# Editing a minibinder against a BON domain-containing protein

How does a small protein grip a surface that is partly greasy and partly charged? The site considered here, on a BON domain-containing protein from Nitrososphaerota, mixes methionine, valine and tyrosine with acidic side chains. Covering nonpolar atoms is generally favorable, but taking a carboxylate away from water is costly unless it gets a new partner. All structures and outcomes below came from a predictive model, not from measurement, and real binding may differ.

The target sequence: MLTVIKKHSNFNKILLIFFTFINKFHHLRIMTTMIQVNLEVGNVDSAEEWTNEIVNVYADMEISDVSISGNKISFKAGLSGMDDTTGDDIKLKIDEYATMSDVEIKNISC

The starting design, a 79-residue minibinder: DFPFEIFRRRLNKDFPGDEELHRLFRRFHERYGHLMAQPPAGEAVYRFMLSLFYILRENRGNKAEARRQIIARLEAALA

Modelled complex:
């Protein structure tokens, strides 16, 4: 906790804004909403490797309960600290990742 | 340094030895790469990078056209 900074300057104002932002996040104790994702992909060498890289692509994405059978993939996904995430939010990120990775999505439900 | 690293790999695969294209992308990355962590500019850079991937997808099988469109966008961003 950086409550001891007392001098008023542009640098101190920046620190206060940053501290206020962090404190608001902690105070709300926001739980991450997790969305069930089911999809089928084409043209991948490994559905497991493709799926596991999502969290490296999106630092704010949380993934759990991964189940893969061939090219059919299911998992739960959320955006860290956001309790209002929708299936469309997750689908958008998955569509973008598929585009960047040159992977065809045959079907997806979120 | 996502999405820059993924796109660089695609350039190496699809346009090996294309020094002009790789140099333009390196200059773009050097000028704008640091903005990825700085909203709202980071969103604009991400969207720009995504548009380059769309060019690759829309022009699969026509690398000359993909190259032309990517160079045009990179030159516009570096102007």
């Amino acid at each position: 906790m950086l409550t001891v900074i007392k001098k008023h300057s542009n640098f101190n104002k920046i620190l206060l804004i940053f501290f206020t932002f962090i404190n608001k996040f902690h105070h709300l104790r926001i739980m991450t909403t997790m969305i069930q994702v089911n999809l089928e992909v084409g043209n991948v060498d490994s559905a497991e490797e493709w799926t596991n890289e999502i969290v490296n692509v999106y630092a704010d994405m949380e993934i759990s309960d991964v189940s893969i059978s061939g090219n059919k993939i299911s998992f739960k996904a959320g955006l860290s600290g956001m309790d209002d995430t929708t299936g469309d939010d997750i689908k958008l990120k998955i569509d973008e990742y598929a585009t960047m990775s040159d992977v065809e999505i045959k079907n997806i439900s979120c | 340094d996502f999405p820059f690293e993924i796109f660089r790999r695609r350039l190496n695969k699809d346009f090996p030895g294309d020094e002009e294209l790789h140099r333009l992308f390196r200059r773009f990355h050097e000028r704008y790469g640091h903005l990825m962590a700085q909203p709202p500019a980071g969103e604009a850079v991400y969207r720009f990078m995504l548009s380059l991937f769309y060019i690759l997808r829309e022009n699969r099988g026509n690398k000359a056209e993909a190259r032309r469109q990517i160079i045009a966008r990179l030159e516009a961003a570096l102007a």

The starting binder met the target mainly through its first and third helices. It served as the first working design, and each mutant was built from the best design so far and compared with it.

Mutant 1. Consider R10K/R47A. Relative to the working design, the predicted affinity for the target was greatly lowered. Binder Arg10, in the first helix, had rested against Asp102 in a target loop, while Arg47, in the third helix, had no steady partner. The mutant could not be placed reliably on the target. Lysine keeps arginine's charge but loses its broad guanidinium group, and alanine removes a positive charge from a binder facing an acidic site. Either change could have been responsible.

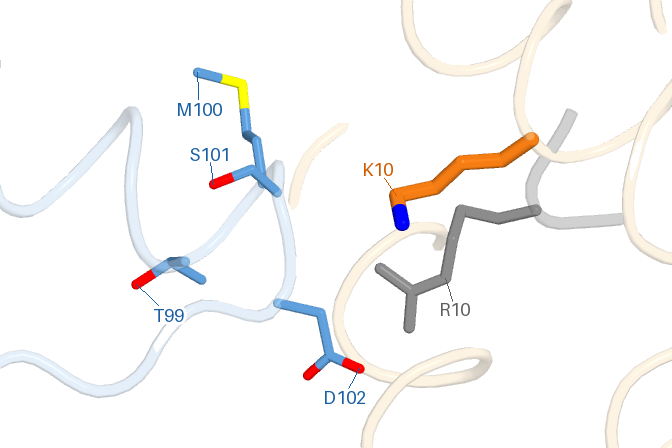
R10K near target Thr99, Met100, Ser101 and Asp102, with the old side chain in gray, the new one in orange and target residues in blue. Each close-up shows one of several predicted models, with close polar atoms joined by dashes; the discussion ignores those that don't recur across predictions.

Mutant 2. As a variant of the working design, Y54N was predicted to be a weaker binder. Tyr54, in the binder's third helix, had lain against target Thr99, which asparagine only grazed. A tyrosine ring offers a broad face to a threonine's methyl group, and the shorter, more polar amide probably could not cover the same surface.

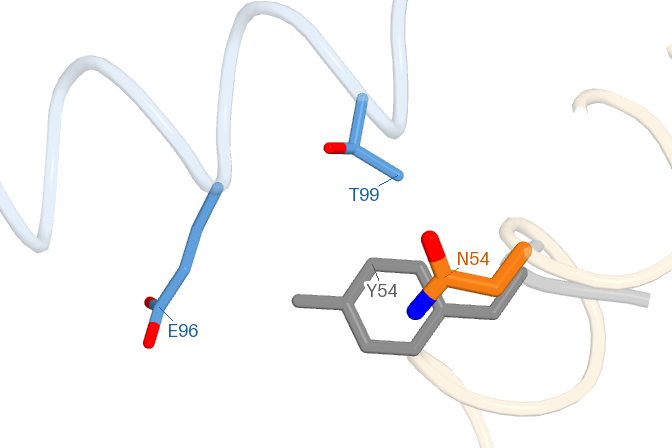
Y54N with target Glu96 and Thr99.

Mutant 3. The calculations indicated that F53L strongly disfavored complex formation. Binder Phe53, also in the third helix, had pressed against target Met100, and with leucine no dependable binding arrangement emerged. Both side chains are hydrophobic, so greasiness alone was apparently insufficient. Methionine often sits well against aromatic rings, and leucine may have lacked the necessary reach or flat face.

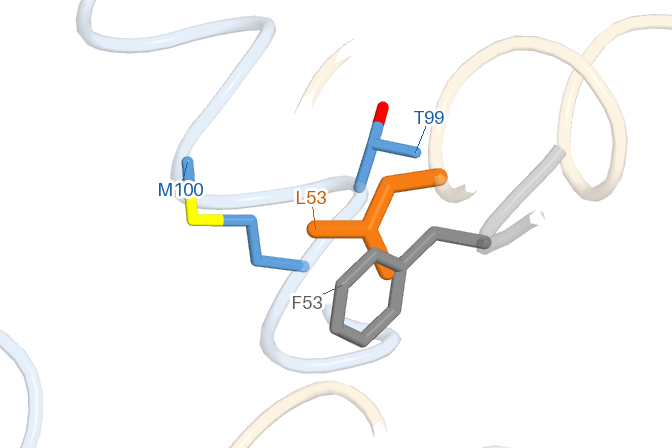
F53L beside target Thr99 and Met100.

Mutant 4. With R60F, the computed affinity fell far below that of the working design. Arg60, in the binder loop after the third helix, had formed a salt bridge with target Asp102. The mutant's position on the target was uncertain. Phenylalanine offers a carboxylate neither a positive charge nor a conventional hydrogen bond, which plausibly explains the loss.

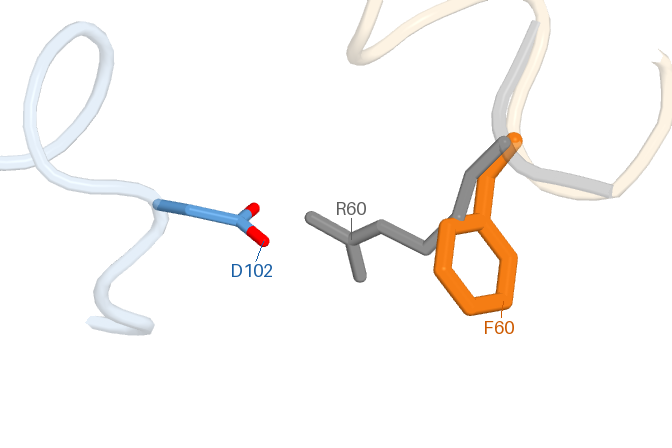
R60F overlaid on the earlier design's pose, next to target Asp102.

Mutant 5. The double mutant Y46K/R47H was expected to bind more weakly than the working design. Tyr46, in the binder's third helix, had hydrogen-bonded to target Tyr58 and Glu96 while leaning on Met100; its neighbor Arg47 had made no consistent contact. The model could not settle on a complex for the mutant. Losing the tyrosine's combination of ring and hydroxyl was a likely cause, although this pair could not separate it from the histidine's effect.

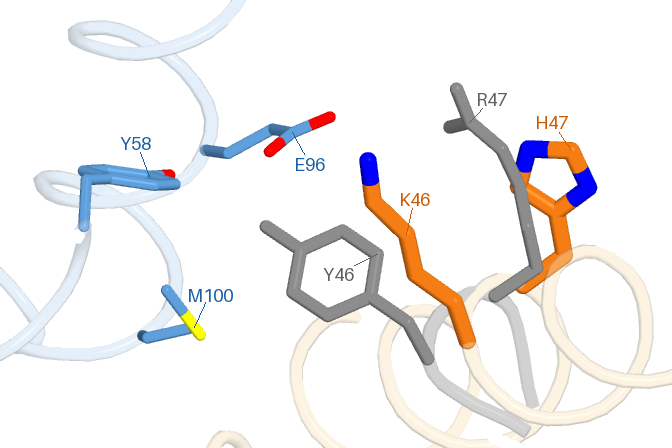
Y46K/R47H with target Tyr58, Glu96 and Met100.

Mutant 6. According to the calculations, R60Y made complex formation much less favorable. The edit removed the salt bridge between the binder's loop arginine and target Asp102, and no trustworthy placement was found. Tyrosine can donate a hydrogen bond, as phenylalanine cannot, yet it too fared badly. A neutral hydroxyl on a rigid ring seemed a poor substitute for a flexible cation.

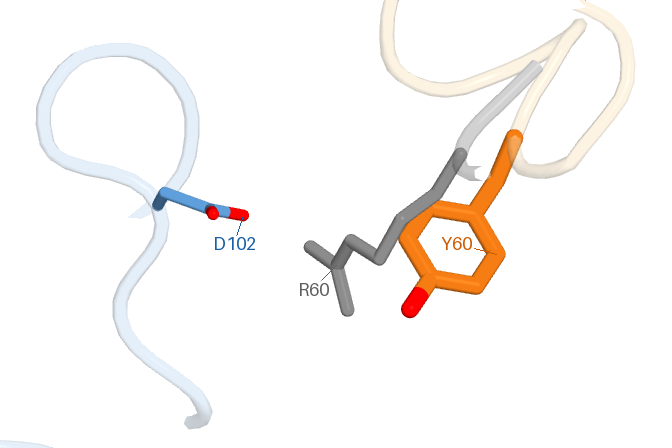
R60Y beside target Asp102.

Mutant 7. Consider L50W/R57F, which sharply lowered the predicted affinity. In the binder's third helix, Leu50 had nestled against target Glu96 and Met100, and Arg57 against Thr99. With both edits, the way the proteins met was unresolved. Tryptophan may have crowded a space suited to leucine, or phenylalanine may have lacked arginine's flexibility and polar tip. The blame could not be divided between them.

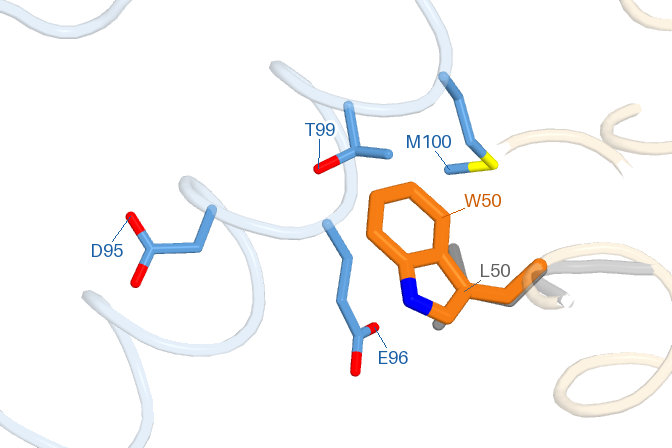
L50W superimposed on the earlier design's pose, with target Asp95, Glu96, Thr99 and Met100.

Mutant 8. As a variant of the working design, R57Y/R60E was modelled as a far weaker binder. It replaced both the helical arginine touching target Thr99 and the loop arginine paired with Asp102, and yielded no reliable complex. Glutamate would put a negative charge near that aspartate, so repulsion was a reasonable suspect, but the tyrosine may also have contributed.

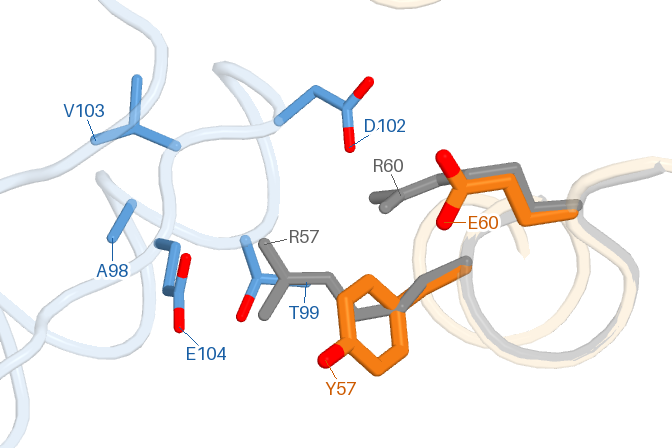
R57Y/R60E overlaid on the earlier design's pose, with target Ala98, Thr99, Asp102, Val103 and Glu104.

Mutant 9. The calculations indicated that F2H favored complex formation. At the start of the binder's first helix, Phe2 had touched target Val57 and Met100. Histidine kept the Val57 contact but lay against Asn56 instead of Met100, while binder Pro3 gained a contact with that methionine. The smaller, more polar ring may have suited a spot beside an asparagine and let its neighbor settle closer. F2H was carried forward into the working design.

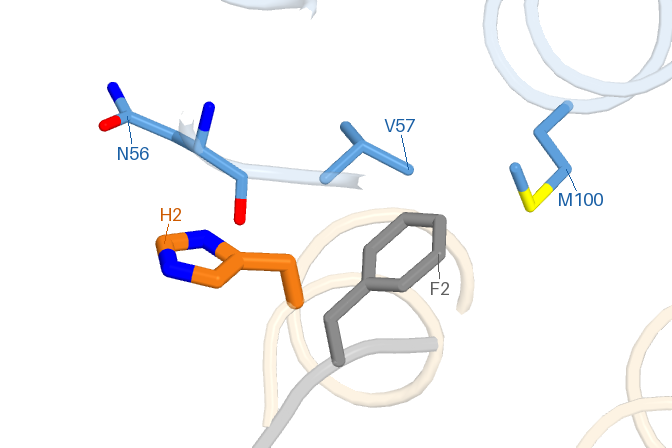
F2H with target Asn56, Val57 and Met100.

Mutant 10. Relative to the updated working design, R60I greatly reduced the expected affinity. Binder Arg60 had still been paired with target Asp102, and the isoleucine mutant could not be positioned with any certainty. A branched hydrocarbon did not stand in for arginine where the aromatic rings had also failed, pointing toward the missing charge as the shared problem.

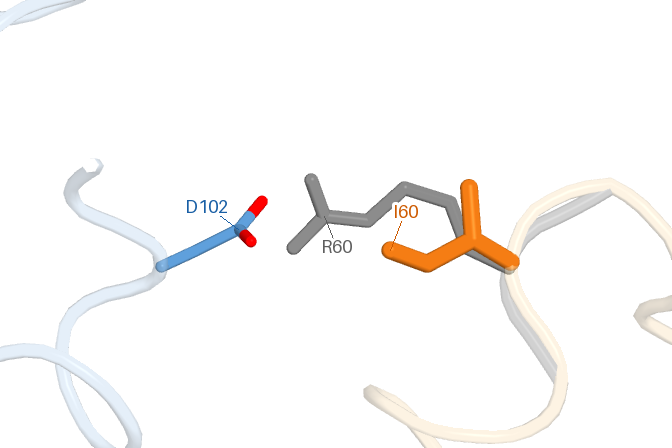
R60I superimposed on the earlier design's pose, near target Asp102.

Mutant 11. R60K was predicted to be about as effective a binder as the working design. Lysine preserved the salt bridge from the binder loop to target Asp102. Set beside the other replacements here, this suggested that a positive charge on a long, flexible side chain mattered more than arginine's exact shape. With no clear gain, the working design kept Arg60.

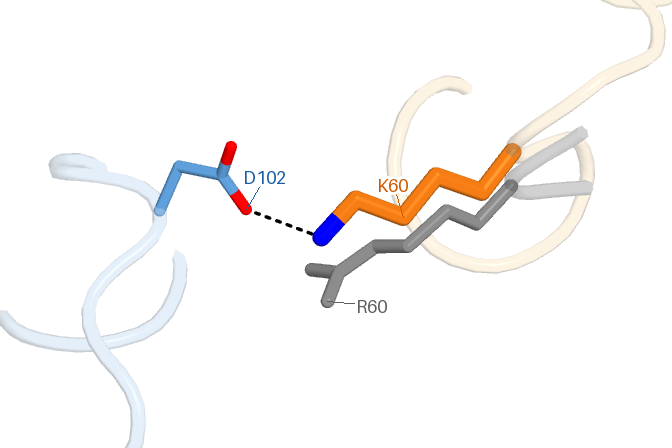
R60K next to target Asp102.

Mutant 12. In the calculations, R57Q strongly disfavored the complex. In the working design, binder Arg57 both lay against target Thr99 and hydrogen-bonded to it; with glutamine, the binding geometry was left in doubt. Glutamine can form hydrogen bonds but is shorter and uncharged, so arginine's reach, its charge or both probably mattered at this point on the third helix.

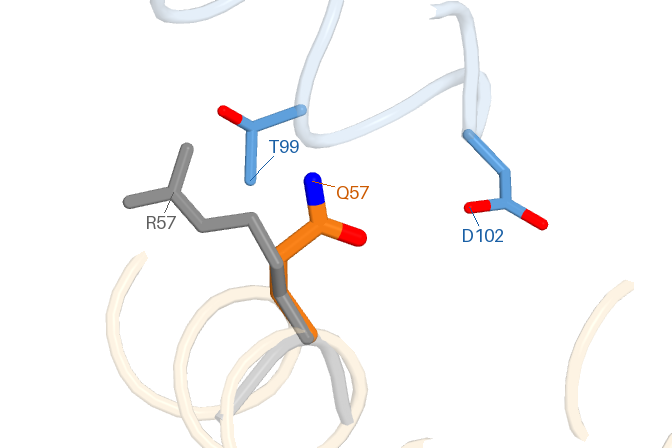
R57Q overlaid on the earlier design's pose, with target Thr99 and Asp102.

Mutant 13. Consider L50A. The predicted affinity dropped far below that of the working design. Binder Leu50 had filled the space against target Glu96 and Met100, and the alanine mutant found no convincing placement. A lone methyl group would probably leave a gap in the middle of the third helix's binding face. The earlier tryptophan mutant was compatible with a preference for medium size, though its second edit prevented a firm conclusion.

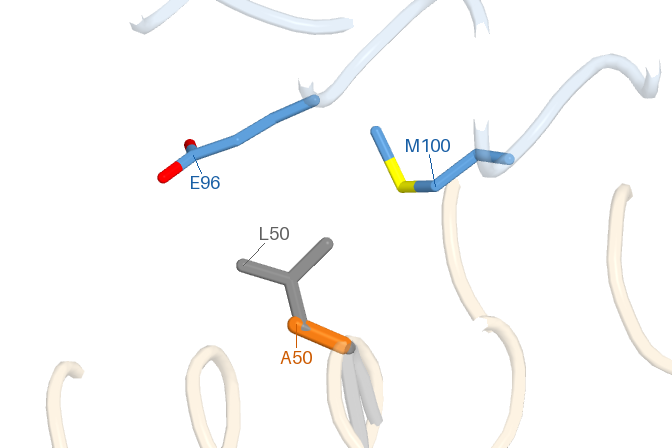
L50A superimposed on the earlier design's pose, with target Glu96 and Met100.

Mutant 14. On its own, Y46K was computed to be a much weaker binder than the working design. Binder Tyr46 had been in contact with target Tyr58, Glu96 and Met100, hydrogen-bonding to the tyrosine and glutamate. The lysine mutant gave no dependable complex. Although lysine could in principle pair with Glu96, it apparently could not replace a rigid ring that covers nonpolar surface while positioning a hydroxyl. Unlike mutant 5, this one isolated the tyrosine's contribution.

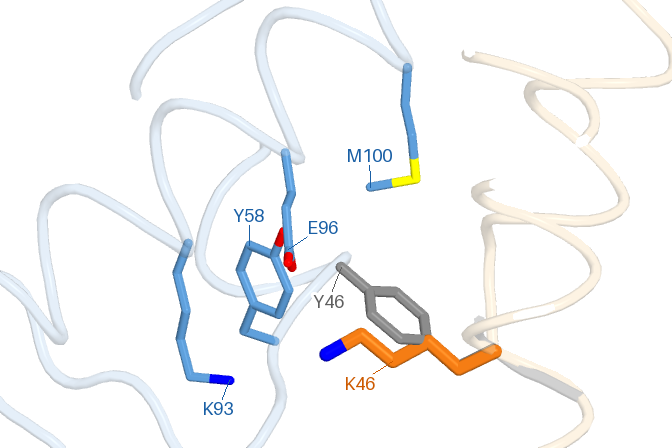
Y46K overlaid on the earlier design's pose, with target Tyr58, Lys93, Glu96 and Met100.

Mutant 15. The calculations indicated that P3D disfavored complex formation. Pro3, in the binder's first helix, had rested on target Met100. The mutant sat differently on the target, with the aspartate forming a salt bridge to Lys93 but also approaching the like charges of Asp60 and Glu96. The new ion pair presumably did not repay that repulsion and the lost nonpolar contact.

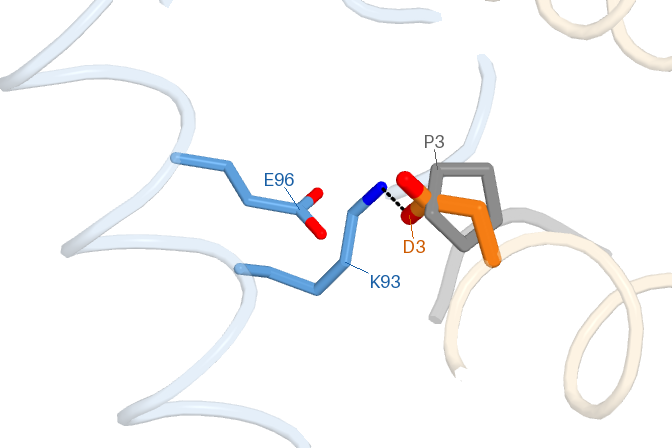
P3D with target Lys93 and Glu96, the old binder superimposed on the new pose.

Mutant 16. With I6L, the predicted affinity rose above that of the working design. Ile6, in the binder's first helix, had only brushed target Val57 and Met100, whereas leucine made firm contact with Met100. The two side chains are isomers, but leucine branches farther from the backbone, which may have put its methyl groups within better reach. It also generally suits helices better. I6L joined F2H in the working design.

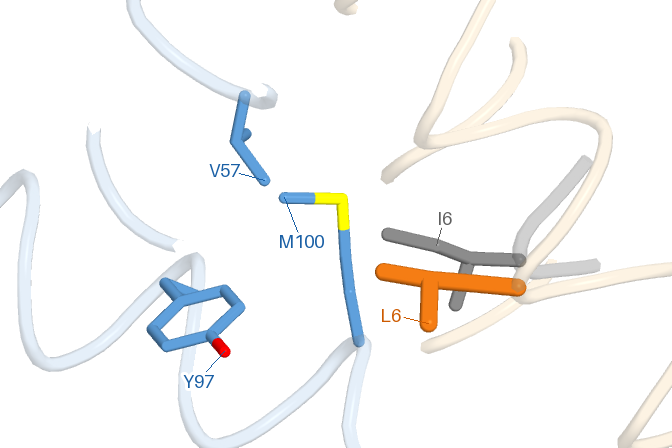
I6L among target Val57, Tyr97 and Met100.

Mutant 17. As a variant of the working design, P3V/K13R was predicted to be a stronger binder. Both edits lay in the binder's first helix. Pro3 had by then been touching target Val57 and Met100, and valine retained only the Met100 contact. Lys13 had scarcely reached target Asp102, whereas arginine formed a salt bridge with it. Binder Leu6, meanwhile, lost its contact with Met100. The longer reach of arginine offered an attractive explanation, but neither edit was tested alone, and both were carried forward.

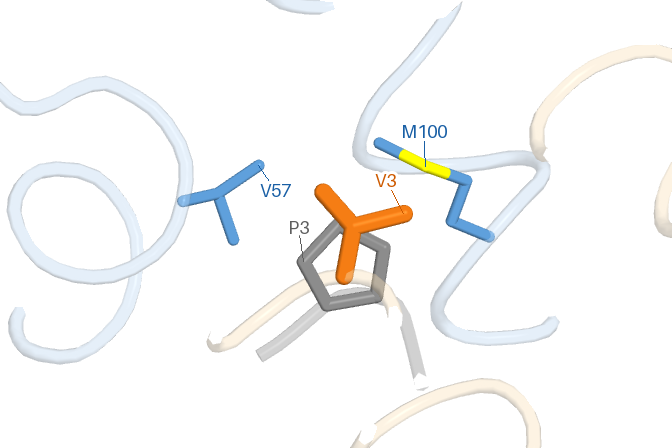
P3V with target Val57 and Met100.

That mutant was the best design overall. It carried F2H/P3V/I6L/K13R, all in the first helix, and was predicted to bind far better than the starting design, with a confidently modelled interface.

The final sequence: DHVFELFRRRLNRDFPGDEELHRLFRRFHERYGHLMAQPPAGEAVYRFMLSLFYILRENRGNKAEARRQIIARLEAALA

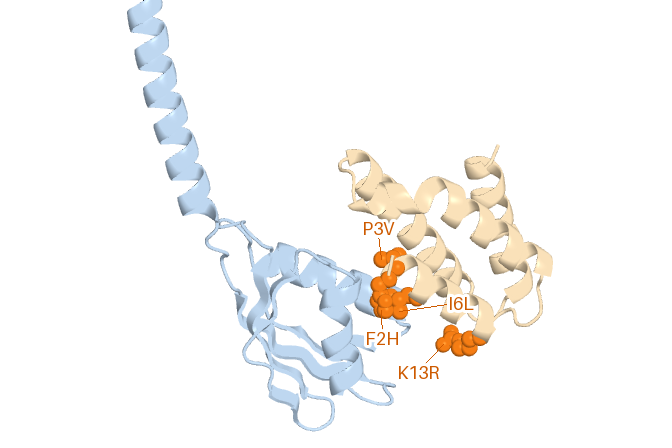
The whole final complex, with the target in pale blue, the binder in pale orange and the side chains that differ from the start as orange spheres.

What does this target want from a binder? The predictions favor a close-fitting nonpolar surface around target Met100, supplied by binder Val3, Tyr46, Leu50 and Phe53. Position 46 is best served by a ring with a hydroxyl for target Tyr58 and Glu96, position 50 by leucine-like bulk, and position 53 by an aromatic face. Binder Tyr54 and Arg57 cover target Thr99, the arginine adding a hydrogen bond. Along the first helix, the model prefers His2 against target Asn56 and Val57, and Leu6, which ended up against Tyr97.

Around that core, the predictions favor long, positively charged side chains. In the final model, binder Arg9 paired with target Glu53, Arg47 with Glu96 and Arg13 with Asp102, while Arg10 touched Asp102 and hydrogen-bonded to the backbone of Thr99. Binder position 60 is best kept as arginine or lysine, although its salt bridge was not among the final contacts. The changes to avoid, on these predictions, are shrinking the side chains that cover Met100 and Thr99 from the third helix, trading Tyr46 for lysine, making position 60 aromatic or hydrophobic, and bringing negative charge close to the target's own carboxylates.